# Editing a minibinder against a DUF4287 domain-containing protein

The target is a DUF4287 domain-containing protein.

Target sequence: MRTEAIENGTDRSWAEWLTFFDRIGAASLDHAALARAVEADGQVTGWWAQAVVIHYEQETGRRVEGQVTGGKFAANASKTVPGDLDEGLARWVALVSDDDAFGGVPLDAEPSSSATEKWRYWRCPLADGSRIQVTVSAKDGGKVVVAVQHDRLESAEDRDRWKAYWRERLTGL

Starting binder: SPKEKRRAKIVEAIYQLQLDVLEHPSPEEILAEINYQLGLTPSEKKGVLQILTFIKESGKTLSREDINLLMKAHERDQ

Here is the predicted structure of the unmutated complex.
Amino acid sequence: MRTEAIENGTDRSWAEWLTFFDRIGAASLDHAALARAVEADGQVTGWWAQAVVIHYEQETGRRVEGQVTGGKFAANASKTVPGDLDEGLARWVALVSDDDAFGGVPLDAEPSSSATEKWRYWRCPLADGSRIQVTVSAKDGGKVVVAVQHDRLESAEDRDRWKAYWRERLTGL
Amino acid sequence: SPKEKRRAKIVEAIYQLQLDVLEHPSPEEILAEINYQLGLTPSEKKGVLQILTFIKESGKTLSREDINLLMKAHERDQ
């Protein structure tokens, strides 16, 4: 876990932050109380107080990385391939065009695509209420990254299963 | 409220592009795309860039709730 951003932004080491949180009894405090305690310590802005508390909650398992409100989870996977934006999107569409389900979960609607000047998007809702977004964006050297974000997942186990699933599918790009 | 609806659009744009922040050398490329989508004010650009930079430097993704907390804090600090 990288703490350099917090350490630079707060002029305090992460070990010192952990000592602070232990000292104030952080395990019994909700997010708002934690943020108030960090602000009351007097050395950081409100913005950095929020960032420090978020990071602490992620480290201690009170917040899962990428977790959305209500306990929903997201699985992420990406691959860099040669080509331009349209070629990258076309490779993704070709990879998935014959599927009427992913991981045994049927599509809830037909996938849709959209574009901006420098980005391509592909989106697909699934019958279990989860949804997939794929972005295609340019990298140096005539390459694009194809990034999959599959969110509204019900558990960490589902997230881990879907991450492995998408990593495997992405090998076929 | 109109303010909360505007923030929610900004939060969603950051959330949907945060993986791309991790894949690119510069958070400014992602800021440019969000600005293209939403037409950000100077204050909004500053707040968005701070969040994207934090995602990039920490190497961690954030939930919509987390992004919303940071955007609200930026608004308070204005």

All structures and binding changes here are computed predictions, not measurements.

## Step 1: Y15S+E23F

Y15S+E23F is predicted to be neutral, so the starting design remains the incumbent, the best so far. In binder helix 1, Y15 rests against target V68, while E23 hydrogen-bonds to target S78 and K139. The replacements only graze the target. The binder shifts, however, and its L19 and T61 find target Q67, which may offset the losses.

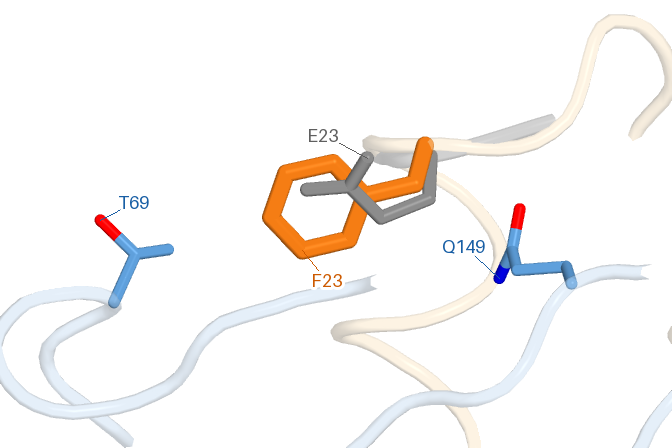
E23F with target T69 and Q149 in blue, the old side chain in gray and the new in orange, with the old binder laid onto the new pose. Here and below, any dashes link polar atoms that lie close in one sampled model; some don't hold up in repeat predictions, and the text doesn't count them.

## Step 2: Q16D

Q16D is predicted to improve binding and becomes the incumbent. The helix 1 glutamine hydrogen-bonds to target Q133. Aspartate stays against that residue and forms a salt bridge with target R123. With target R131 also nearby, this patch probably suits a negative charge.

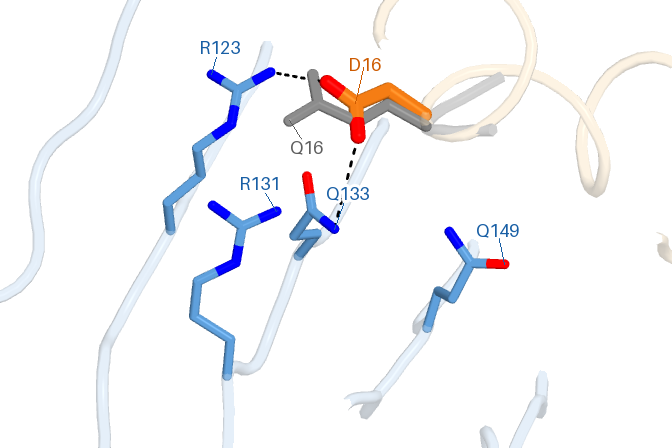
Q16D with target R123, R131, Q133 and Q149.

## Step 3: E57D+L69F

E57D+L69F ranks about level with the incumbent and is set aside. Binder position 57, in helix 3, bonds to target R2 through its backbone, so the shorter acid keeps that link while losing touch with target A5. In helix 4, phenylalanine meets target H31 and Q50 just as leucine does.

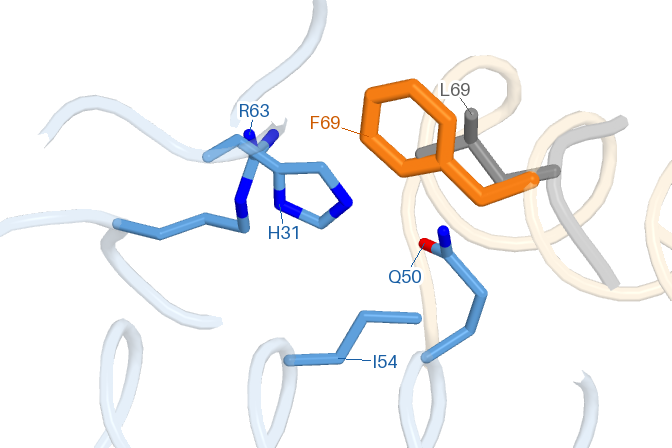
L69F with target H31, Q50, I54 and R63.

## Step 4: Q50K+L70F

Q50K+L70F is predicted to destabilize the complex severely and is dropped. Binder position 50, in helix 3, touches target W47 either way. In helix 4, L70 nestles among target W47, Q50, A51 and I54, and phenylalanine has the same neighbors. The larger ring may fit poorly, and binder Y15 and L19 lose contacts elsewhere, but neither edit can be singled out.

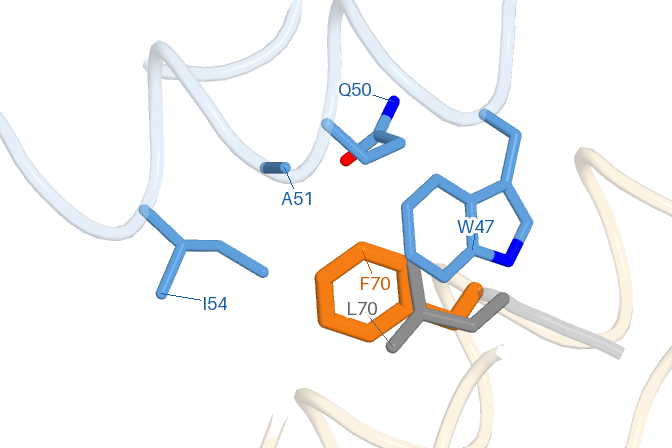
L70F among target W47, Q50, A51 and I54.

## Step 5: R64E

The charge reversal R64E is predicted to be neutral, and the incumbent stands. In helix 4, R64 forms a salt bridge with target D151 but lies close to the positive target residues R131 and R152. Glutamate removes both the attraction and the repulsion, and faces a like charge in D151. Neither charge seems ideal for this mixed patch.

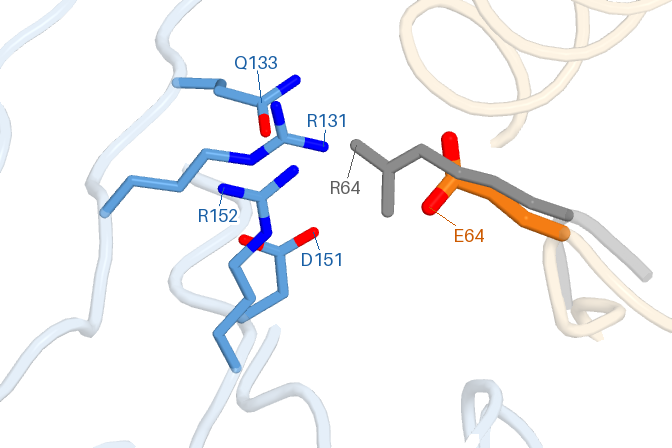
R64E near target R131, Q133, D151 and R152.

## Step 6: L62M

L62M leaves predicted binding about the same and is not kept. The leucine, in the loop before helix 4, only brushes target I54 and Q58. Methionine settles more fully against I54, apparently adding little.

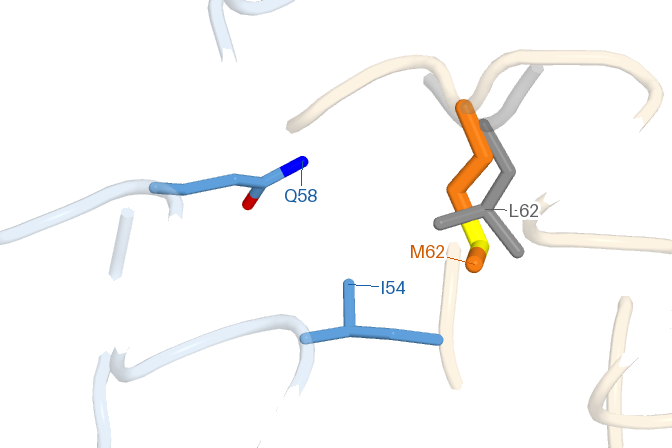
L62M beside target I54 and Q58.

## Step 7: F54V

F54V is predicted to impair binding, so F54 stays. From helix 3, its ring spans a hydrophobic patch made of target A5, I6, W47, W48 and A51. Valine reaches only the tryptophans, and the lost coverage is the likely cost.

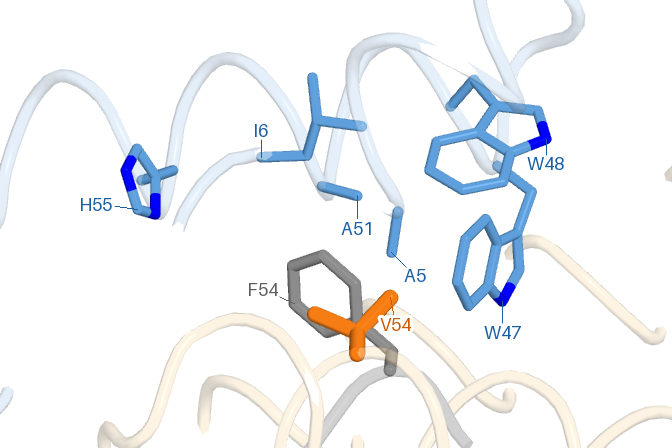
F54V with target A5, I6, W47, W48, A51 and H55.

## Step 8: D16K+L19F

D16K+L19F, both in helix 1, ranks lower and is discarded. Lysine gives up the salt bridge to target R123 and puts a positive charge near target R131. Phenylalanine keeps leucine's contact with target N76 but loses A147 and Q149. The charge reversal is a plausible cause, though the paired edit leaves that open.

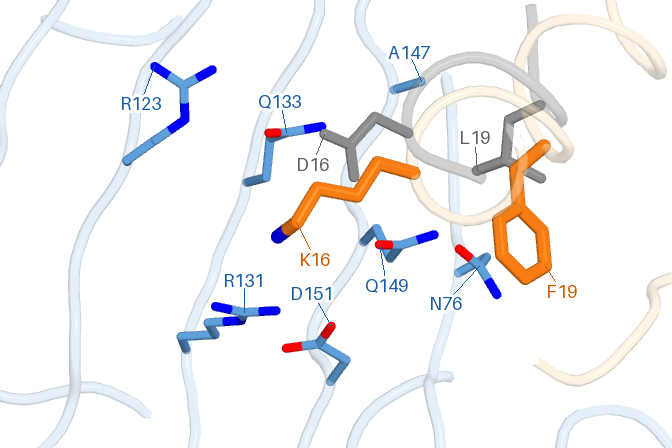
D16K+L19F with target N76, R123, R131, Q133, A147, Q149 and D151.

## Step 9: D16Q+Q50K

D16Q+Q50K is predicted to be deleterious, and the incumbent holds. Restoring glutamine trades the salt bridge with target R123 for a hydrogen bond to target Q133, while binder position 50 still leans on target W47. Undoing step 2 could explain the drop, so the effect of Q50K remains unclear.

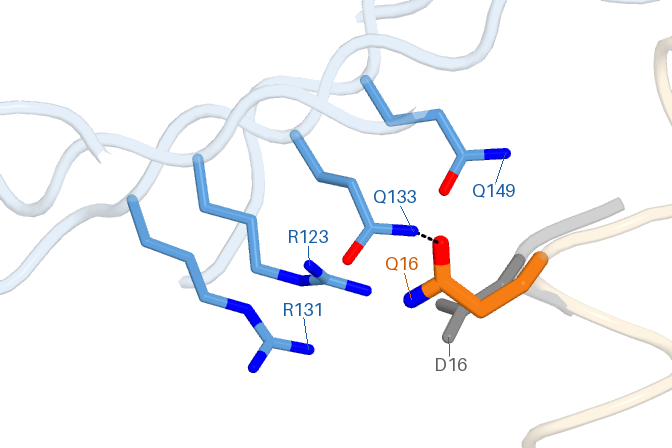
D16Q with target R123, R131, Q133 and Q149.

## Step 10: L62E

With L62E, the ranking hardly moves, and leucine is retained. Glutamate replaces glancing contacts to target I54 and Q58 with a hydrogen bond to Q58. This loop position appears to accept hydrophobic and acidic side chains alike.

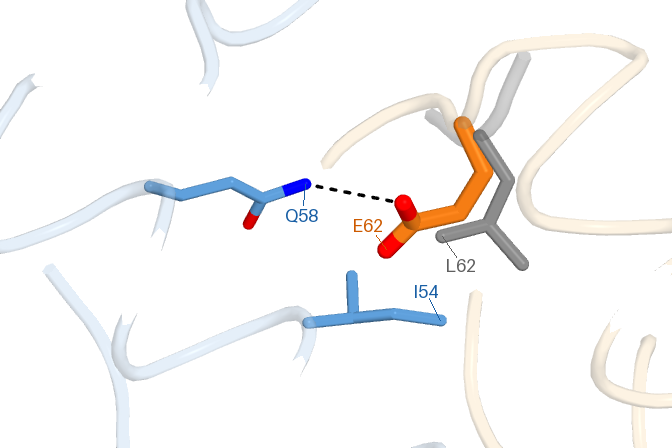
L62E beside target I54 and Q58.

## Step 11: I51T+K60L

I51T+K60L is predicted to stabilize the complex, and both edits join Q16D in the incumbent. In helix 3, isoleucine scarcely reaches target W47, whereas threonine hydrogen-bonds to it. In the following loop, leucine keeps lysine's contact with target M1 and adds target H55. Binder A73 and D77 also come to rest on target G46 and T45, respectively. Either edit, or both, could supply the gain.

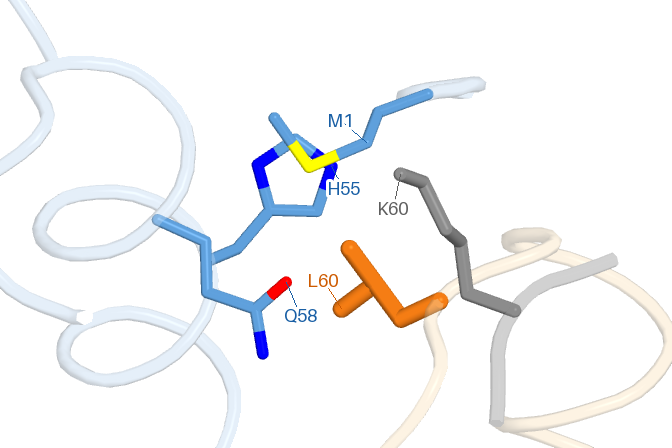
K60L with target M1, H55 and Q58.

## Step 12: L19F+T51I

L19F+T51I is predicted to be neutral and is not carried forward. Phenylalanine again holds target N76 and loses A147, and isoleucine gives up the hydrogen bond to target W47. This hints that D16K mattered more in step 8 and K60L in step 11, although the present edits could be masking each other.

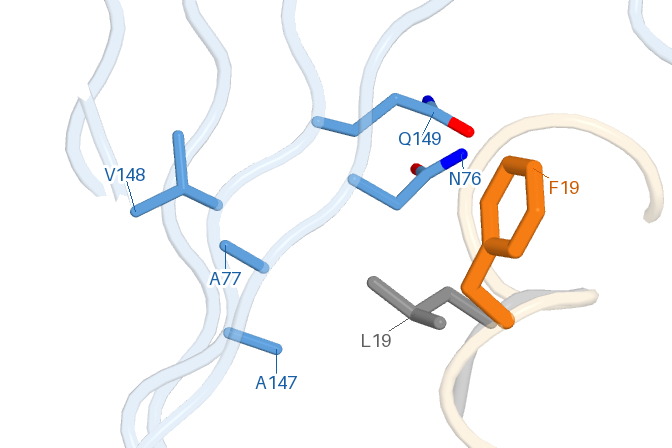
L19F with target N76, A77, A147, V148 and Q149.

## Step 13: R64K+L69E

The helix 4 pair R64K+L69E ranks alongside the incumbent, which stays. Lysine loses the salt bridge to target D151 and remains near target R131, while its backbone bonds to target T69. Glutamate keeps leucine's contact with target Q50 but not H31. Both positions again look tolerant.

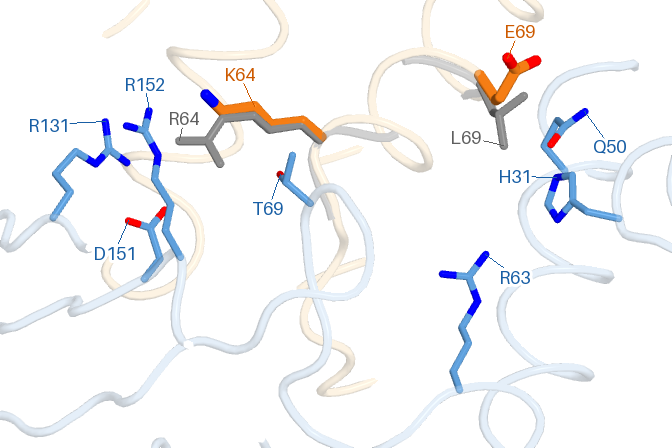
R64K+L69E with target H31, Q50, R63, T69, R131, D151 and R152.

## Step 14: P25H

P25H makes no clear difference to predicted binding and is not adopted at this step. The proline, in the loop after helix 1, has no lasting contact with the target. Histidine lies against target W119 and hydrogen-bonds to target S137. Losses elsewhere, including the salt bridge from binder D16 to target R123, may cancel that gain.

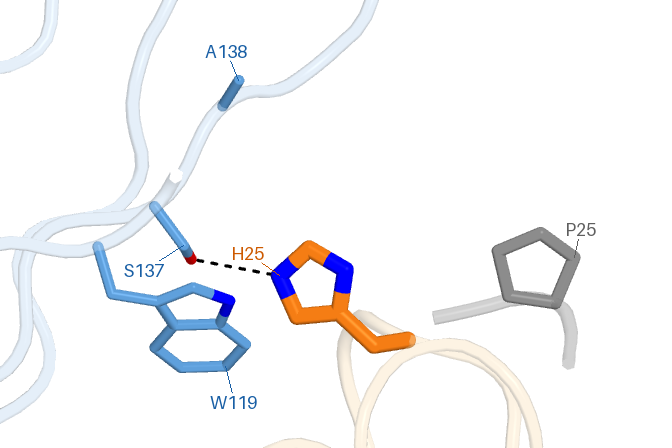
P25H with target W119, S137 and A138, the old binder laid onto the new pose.

## Step 15: H24L

H24L is predicted to be strongly deleterious, so H24 is kept. At the end of helix 1, the histidine sits against target S137 and hydrogen-bonds to it. Leucine's side chain cannot make that bond and contacts target W119 instead. Hydrophobic contact seems a poor substitute for the polar link here.

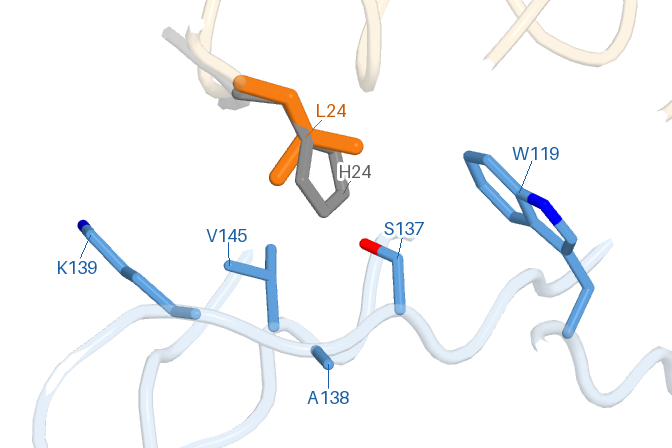
H24L with target W119, S137, A138, K139 and V145.

## Step 16: L19V+D66G

L19V+D66G is predicted to impair binding and is dropped. Valine still meets target N76 but falls short of A147. In helix 4, D66 lies against target I54 and forms a salt bridge with target R63, and glycine all but loses both partners. Glycine also tends to destabilize helices, making it a reasonable suspect, but valine may contribute.

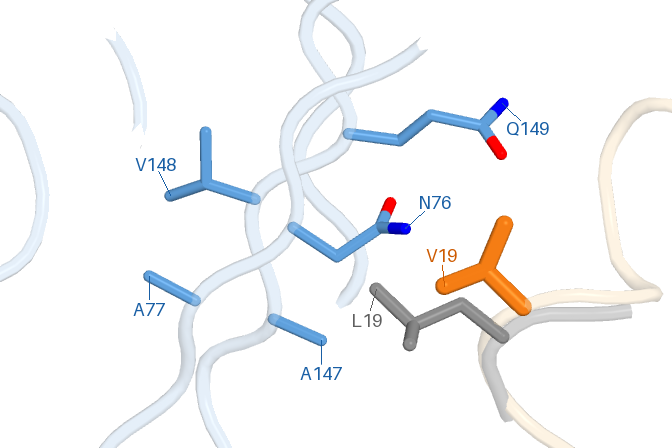
L19V with target N76, A77, A147, V148 and Q149.

## Step 17: V21P+P25H

V21P+P25H ranks higher and becomes the incumbent. In helix 1, V21 makes no consistent target contact, whereas proline rests on target W119. Binder H25 again engages target W119 and S137. Nearby, binder D20 gains a hydrogen bond to target N76, and binder D16 loses its bridge to target R123. Since P25H alone is neutral, the gain seems to need V21P, by itself or with the histidine. Proline often bends a helix and may reseat this one.

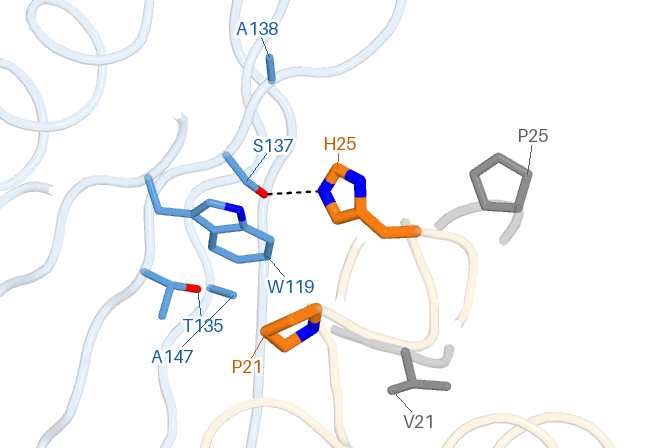
V21P+P25H with target W119, T135, S137, A138 and A147, the old binder laid onto the new pose.

## What the target wants from a binder

The best design carries Q16D+V21P+P25H+I51T+K60L. It ranks far higher than the start, and its interface is predicted with confidence.

Final binder: SPKEKRRAKIVEAIYDLQLDPLEHHSPEEILAEINYQLGLTPSEKKGVLQTLTFIKESGLTLSREDINLLMKAHERDQ

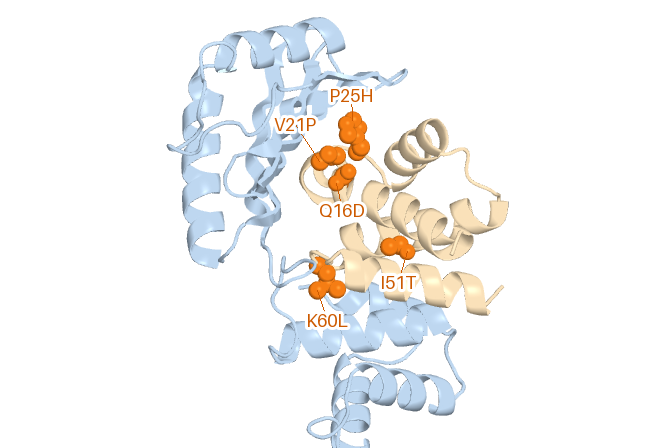
The final complex, with the target in pale blue, the binder in pale orange and side chains that differ from the start as orange spheres.

On the target's helices, the predictions favor hydrophobic coverage around W47, with a large ring at binder position 54 and leucine at 70. Leucine at 60 and threonine at 51 are favored as a pair, and an acid at 66 complements target R63.

On the target's strands, they favor an acid at binder position 16, which pairs with target R123 in several earlier designs and with R131 in the final one. They also favor a hydrogen-bonding histidine at 24, and proline at 21 with histidine at 25 against target W119.

Binder positions 62, 64 and 69 tolerate every substitution tried. The predictions argue most directly against shrinking F54 or replacing H24 with leucine. Less certainly, because the evidence comes from paired edits, they disfavor lysine at 16, glycine at 66, and lysine at 50 combined with phenylalanine at 70.